Biochemist: Which surface does this 74-residue minibinder cover on its target, a putative transcriptional regulator from Cyanophyceae?

Target: MDKLVGDFAEMSQESHCAVEATLRVIGGRWKVLILRALFGGTQRFSALNRALPGITQKMLTQQLRELEQDGIVHRQVYQQVPPRVEYSLTALGQTLYPVLKSMHDWGETFLASTQAIES

Starting binder: SENEQMIIDDLAELFELFADESDEKLYEKIKKYVLKNKERYKDAEAVEDAFIKILAKYKGLTYEEVLKKLLEKQ

Predicted structure:
Amino acid sequence: MDKLVGDFAEMSQESHCAVEATLRVIGGRWKVLILRALFGGTQRFSALNRALPGITQKMLTQQLRELEQDGIVHRQVYQQVPPRVEYSLTALGQTLYPVLKSMHDWGETFLASTQAIES
Amino acid sequence: SENEQMIIDDLAELFELFADESDEKLYEKIKKYVLKNKERYKDAEAVEDAFIKILAKYKGLTYEEVLKKLLEKQ
Repeated sequence: MDKLVGDFAEMSQESHCAVEATLRVIGGRWKVLILRALFGGTQRFSALNRALPGITQKMLTQQLRELEQDGIVHRQVYQQVPPRVEYSLTALGQTLYPVLKSMHDWGETFLASTQAIES
Repeated sequence: SENEQMIIDDLAELFELFADESDEKLYEKIKKYVLKNKERYKDAEAVEDAFIKILAKYKGLTYEEVLKKLLEKQ
């Protein structure tokens, strides 16, 4: 217990916390949803745009470019008529699957506890 | 329709490709692309409807709000 707490304190004093780094990469409403869509394989931009109701296309583009800058997704452009823009997960991006799965599982537990309190 | 959905998808890809431009330059590039590829985009009514739909999604506006803004530019 004390050693684990000390390890977190040392990380905060010398470098960015690794948990904070993860949150910086996947934080916000839309990035998790985008990642979930991409775990199913490569997606055309137009397919992602249709699959995410409520996001503006401008915001979707911005979110995807941030994920690309962080090395999580790969953007591939095929120069043709019409152009085709595809997004896929990098090898690093694939490693986020168990992270998101754990977040999902915990979220279900939390929602169940909240609904039980309200009922 | 299947033809209009094809055009909507094409325009979505084009908006993404030109997303680094200012909005004004982006719209100009898309219009030039459509005019340059008239054989693919010969159904003018479908193109106009698809453009309004995609621009609405791009800006987070309704179809009617986009149409109003386009008429103000005349």

Structural biologist: It covers the target helices bearing F45, S46, Q57 and R65, the strands bearing R75, V77, V85 and Y87, and the loop around P83. The patch mixes positive charges with nonpolar surface, and the binder meets it mainly through helix 1. All structures and effects on binding here are a model's predictions, presumably reasonable but not measured.

Biochemist: What does A44G+E48Q do to the binder?

Structural biologist: Predicted binding is improved. Neither helix 3 position holds a lasting contact with the target before or after, but binder E16 gains contacts that include a hydrogen bond to target T61. The effect may be indirect, and neither mutation can be credited alone. This mutant becomes the best design so far, and each mutant is built on and compared with whichever design holds that place.

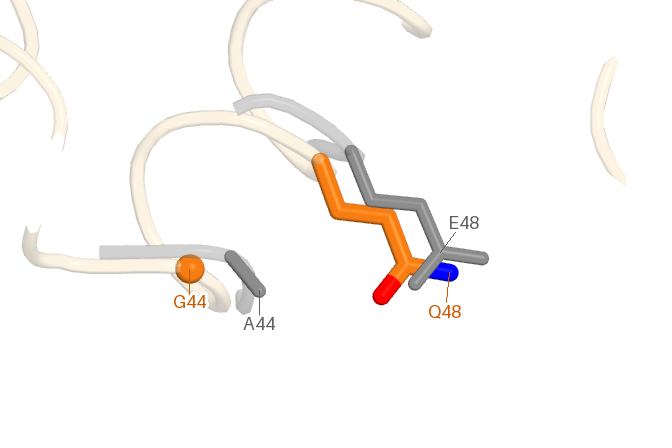
A44G+E48Q, with old side chains gray and new ones orange; target residues, blue in close-ups, are too distant to appear here. The close-ups each come from a single predicted structure, whose polar contacts are dashed; some don't hold up in repeat predictions, and the text doesn't count them.

Biochemist: And F15G+E45D?

Structural biologist: Predicted binding is weaker, so the pair is dropped. Binder position 15 only grazes target Q57 and position 45 has no stable contact, before or after. Elsewhere, binder D23 loses its salt bridge to target K58, but the contacts do not reveal which mutation is responsible.

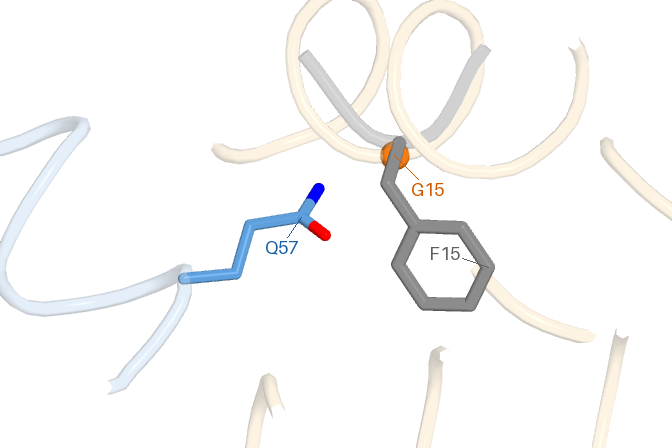
F15G beside target Q57.

Biochemist: How does Y58R+G60D fare?

Structural biologist: It is predicted to diminish binding and is not kept. Binder Y58, in helix 3, rests against target Q57 and K58, whereas arginine only brushes K58, plausibly disfavored by the like charge. In the following loop, D60 loses glycine's faint contact with target T56. Either mutation could contribute.

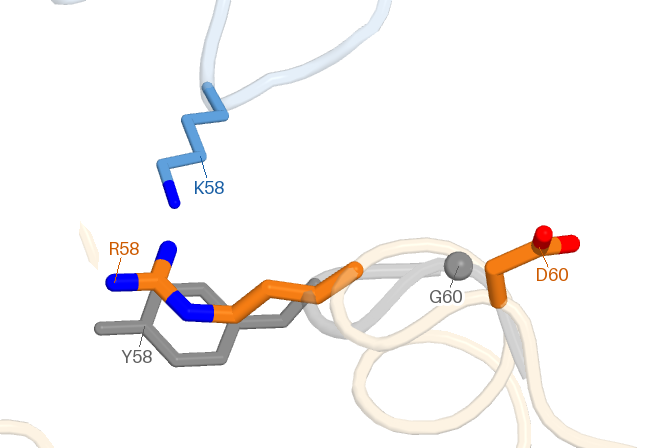
Y58R+G60D near target K58, with the old binder laid onto the new pose.

Biochemist: What about E16L?

Structural biologist: Predicted binding is far weaker. Binder E16, in helix 1, forms a salt bridge with target R75, hydrogen-bonds to T61 and Y87, and lies against F45 and V85. The mutant cannot be placed reliably on the target. Leucine offers nonpolar surface but no carboxylate, suggesting that the polar bonds matter. E16 stays.

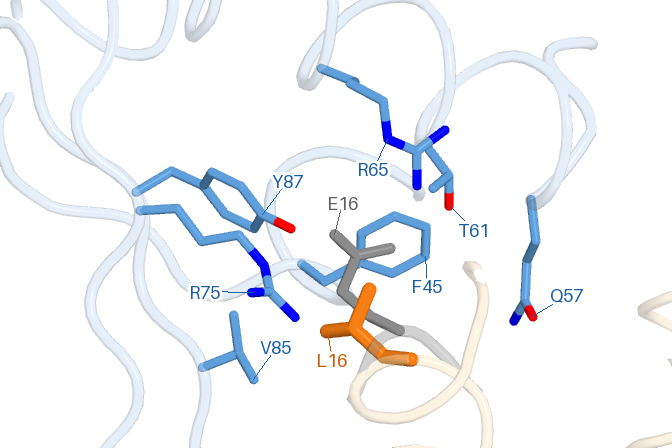
E16L among target F45, T61, R75, V85 and Y87.

Biochemist: What happens with A12Q+E13L?

Structural biologist: The pair is predicted to be strongly deleterious and is discarded. Binder A12 sits against target F45 and S46, while binder E13 pairs with target R44 and hydrogen-bonds to the backbone of F45, S46 and V85. No dependable pose emerges for the mutant. Glutamine may crowd the alanine's site, and leucine cannot supply the glutamate's bonds.

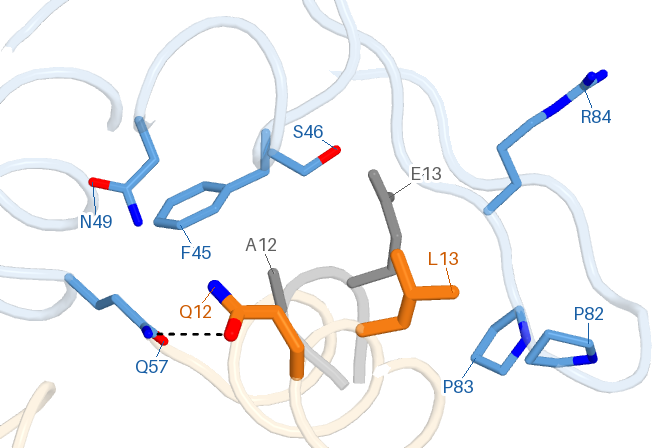
A12Q+E13L with target F45, S46, Q57 and P83.

Biochemist: And E13H+G60S?

Structural biologist: Predicted binding is sharply reduced, and the pose is uncertain. Histidine can form hydrogen bonds but lacks the negative charge that suits target R44. Binder G60 only skims target T56, so I suspect E13H, although the pair does not isolate it. Neither is retained.

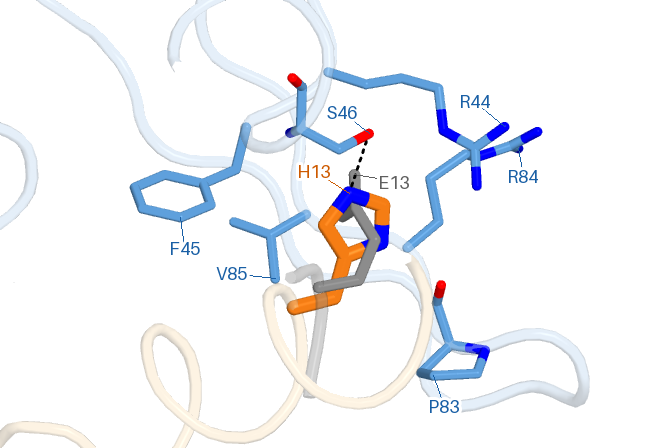
E13H with target R44, F45, S46 and V85.

Biochemist: What does Y33V do?

Structural biologist: It is inferior by the score, so Y33 remains. From binder helix 2, the tyrosine reaches target V81 and P83 and hydrogen-bonds to the backbone of Q80. Valine, probably too short, makes no lasting contact, and binder D10 and E13 also lose their packing against target P83.

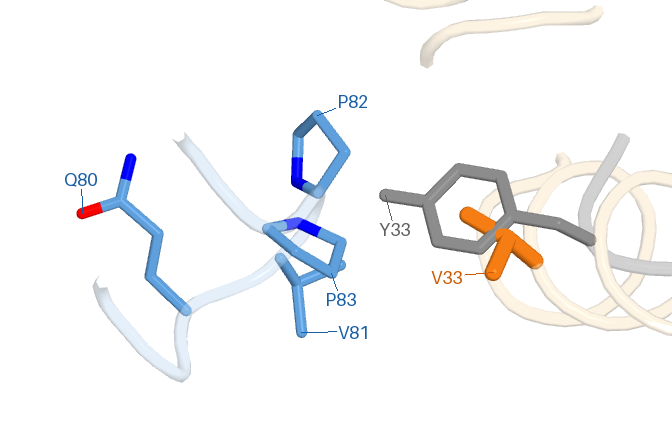
Y33V beside target Q80, V81, P82 and P83.

Biochemist: How about E16W+Y41W?

Structural biologist: This mutant is predicted to diminish binding greatly and is set aside. It has no trustworthy pose. Tryptophan cannot replace the salt bridge from binder E16 to target R75. Binder Y41, in a loop, has only marginal contact with target P83, though extra bulk there could also interfere.

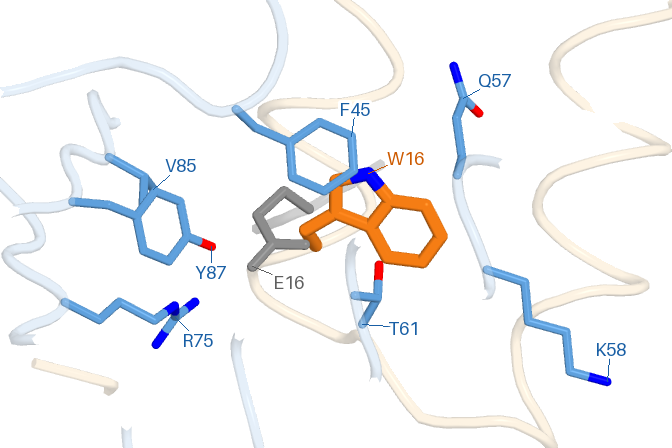
E16W among target F45, T61, R75 and Y87.

Biochemist: What comes of S22V+K57S?

Structural biologist: Predicted binding is much stronger, making this the best design so far. Binder loop position 22 has no stable contact either way. Binder K57, in helix 3, hydrogen-bonds to target N49 and nearby backbone, and serine gives all of that up. The pose shifts, bringing binder D10 and L14 onto target P82, and binder F15 onto target Q57. Removing the long lysine may let the binder settle differently, but V22 could contribute too.

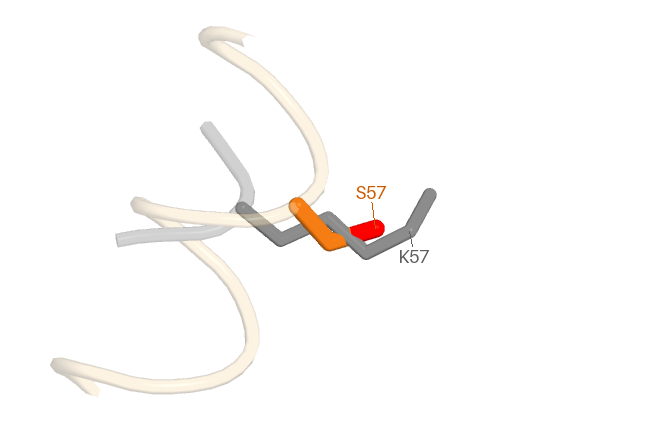
K57S, with the old binder laid onto the new pose and no target residue close enough to draw.

Biochemist: And E16F+Q48W?

Structural biologist: It is far inferior by the score and goes no further. The pose shifts, and binder F16 lies against target Q57, K58 and T61, without glutamate's bonds to R75 and Y87. Binder position 48 moves from target V81 and P82 to P82 and P83. The new aromatic packing apparently does not make up for the lost polar bonds.

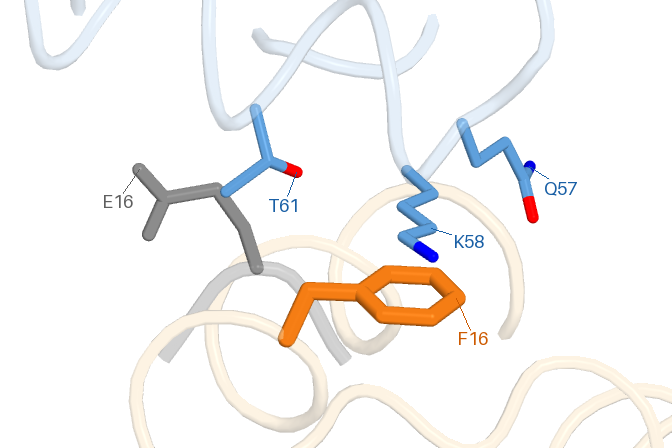
E16F near target Q57, K58 and T61, with the old binder laid onto the new pose.

Biochemist: What does F15G do by itself?

Structural biologist: It is predicted to boost binding and joins the best design so far. Phenylalanine leans on target Q57, which glycine hardly reaches, so the contacts do not explain the gain. The earlier mutant with F15G also carried E45D and lacked S22V+K57S, and either difference might account for the opposite outcome.

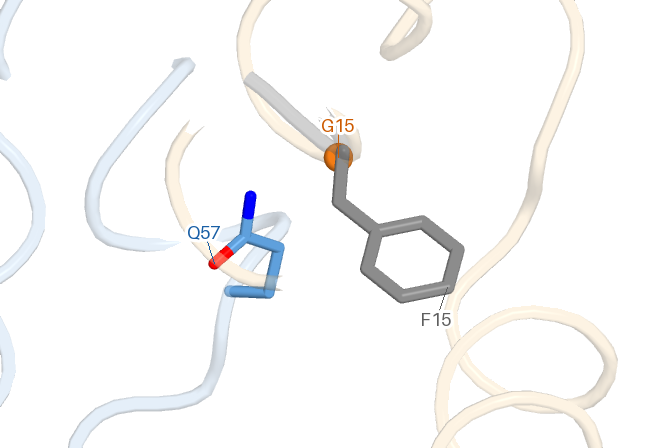
F15G next to target Q57.

Biochemist: How does D10F+E13L compare?

Structural biologist: Predicted binding is greatly reduced, so both are left out. Binder D10 touches target P82, and binder E13 bonds to target R44, S46 and V85. The mutant's placement is unresolved, but it removes negative charge beside a basic patch, a plausible cause.

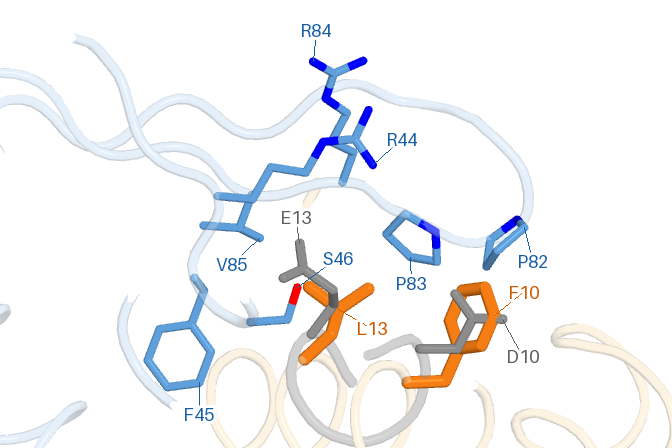
D10F+E13L with target R44, S46, P82 and V85.

Biochemist: And D9T+L17F?

Structural biologist: The pair is predicted to be highly deleterious and is rejected. In helix 1, threonine keeps the contact with target S46 but loses aspartate's salt bridge to R50. Binder L17 fits against target V77, P83 and V85, whereas phenylalanine misses V85. Lost charge pairing, a poorer shape or both could be responsible.

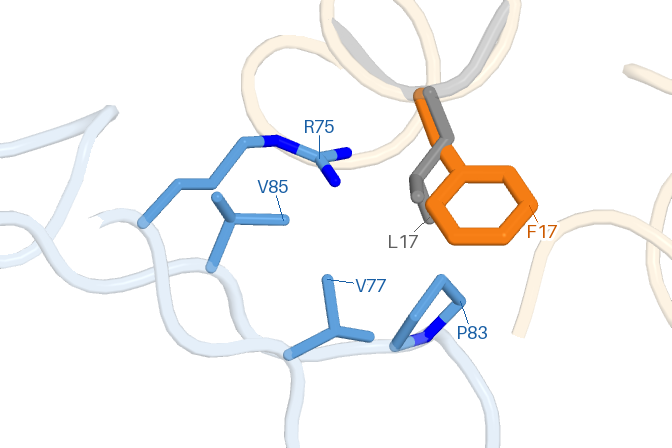
L17F among target R75, V77, P83 and V85.

Biochemist: What about Q48V+Q74Y?

Structural biologist: Predicted binding is essentially unchanged, and the pair is not adopted. Binder V48 keeps target P82 but loses V81. At the binder's C terminus, tyrosine retains glutamine's contacts and adds target Y78 and a hydrogen bond to the Q80 backbone. Gains and losses may cancel, or both may matter little.

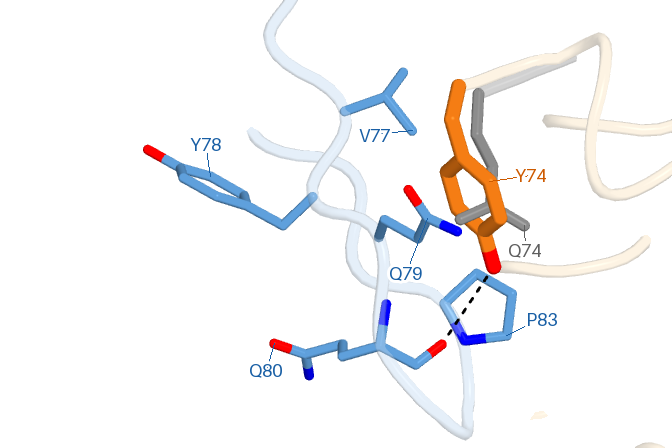
Q74Y with target V77, Y78, Q79, Q80 and P83.

Biochemist: What is the effect of D10A?

Structural biologist: It is predicted to be neutral, so D10 stays. Alanine retains only a trace of aspartate's contact with target P82, while binder L14 picks up target P83. The acid at this helix 1 position seems dispensable.

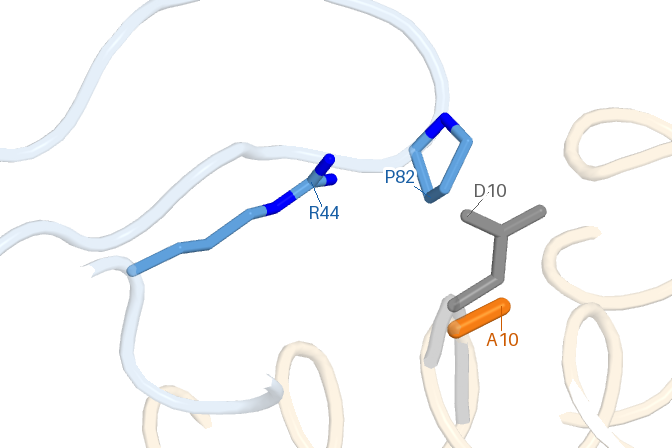
D10A beside target R44 and P82.

Biochemist: And E13L alone?

Structural biologist: Predicted binding is far weaker, and E13 is retained. Leucine settles against target F45 and V85 but loses the salt bridge to R44 and the hydrogen bonds to S46 and the V85 backbone. This isolates the mutation, and suggests that the site needs a charged hydrogen-bond acceptor more than nonpolar packing.

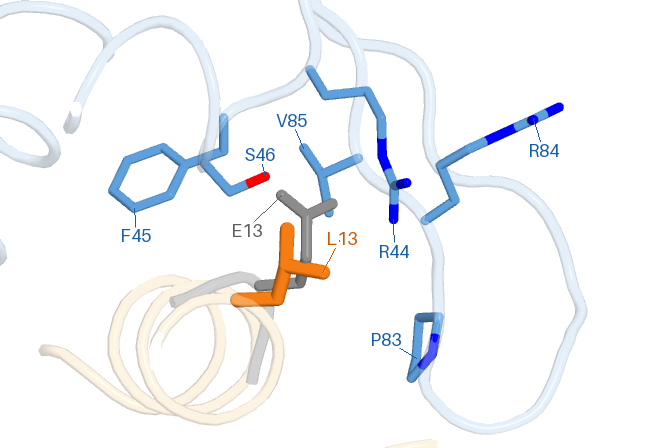
E13L among target R44, F45, S46 and V85.

Biochemist: How does L14V do?

Structural biologist: Predicted binding is reduced, so leucine stays. Binder L14 reaches from helix 1 to target P82, while the shorter valine has no steady partner. Binder E13 also loses its hydrogen bond to the target V85 backbone, so leucine may help seat its neighbor.

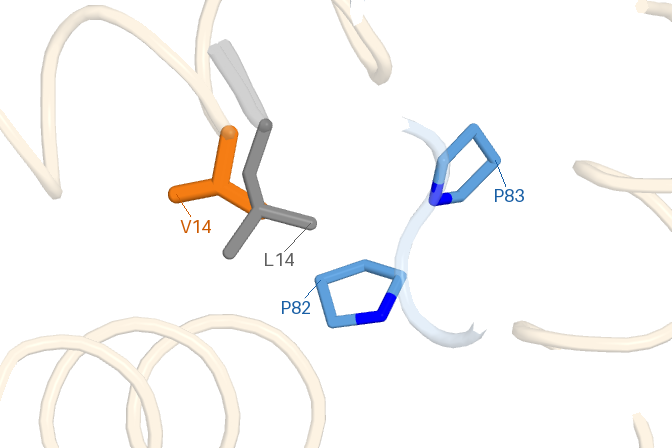
L14V beside target P82 and P83.

Biochemist: What about E13D+E45K?

Structural biologist: It is predicted to diminish binding severely and is not carried forward. The binder adopts a different pose, with D13 bonding to target T61, R75 and Y87 in place of R44, S46 and V85. Binder position 45 moves from target V81 to K58. Aspartate may be too short for the original site, though the charge reversal at 45 could also drive the change.

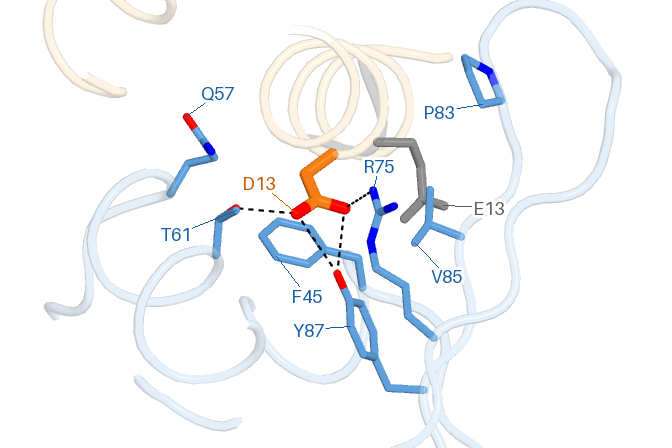
E13D with target F45, T61, R75 and Y87.

Biochemist: Which design is best overall?

Structural biologist: The one carrying F15G+S22V+A44G+E48Q+K57S, whose predicted binding is far stronger than the starting binder's, with a confidently modelled interface.

Its sequence is: SENEQMIIDDLAELGELFADEVDEKLYEKIKKYVLKNKERYKDGEAVQDAFIKILASYKGLTYEEVLKKLLEKQ

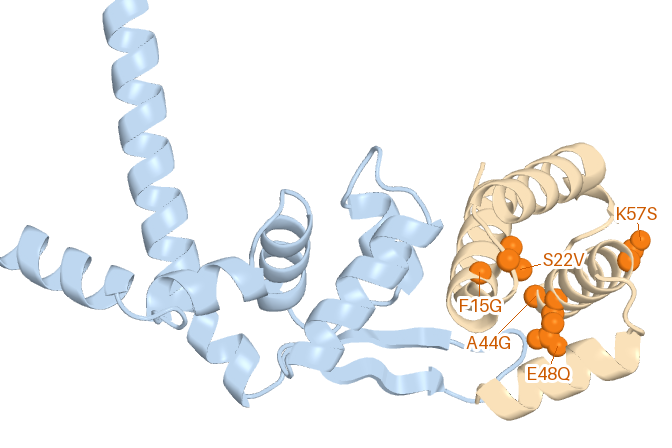
The whole final complex, with the target pale blue, the binder pale orange and side chains that differ from the start as orange spheres.

Biochemist: What does this target want from a binder?

Structural biologist: The predictions favor glutamates at binder positions 13 and 16, the first engaging target R44, S46 and the V85 backbone, the second target R75 and Y87. Every mutant replacing either fares far worse. Leucine is preferred over valine at binder position 14, against target P82. The predictions also support keeping binder D9 opposite target R50, a small A12 against target F45 and S46, and binder L17 on target V77, P83 and V85, though that evidence comes from paired mutations.

Binder Y33, and perhaps Y58, are worth keeping on the evidence of the earlier pose. Binder position 10 tolerates alanine, and glycine at 15 is favored once S22V+K57S is present. Above all, the predictions favor preserving the paired charges and hydrogen bonds of helix 1, and avoiding nonpolar or aromatic replacements for E13 and E16.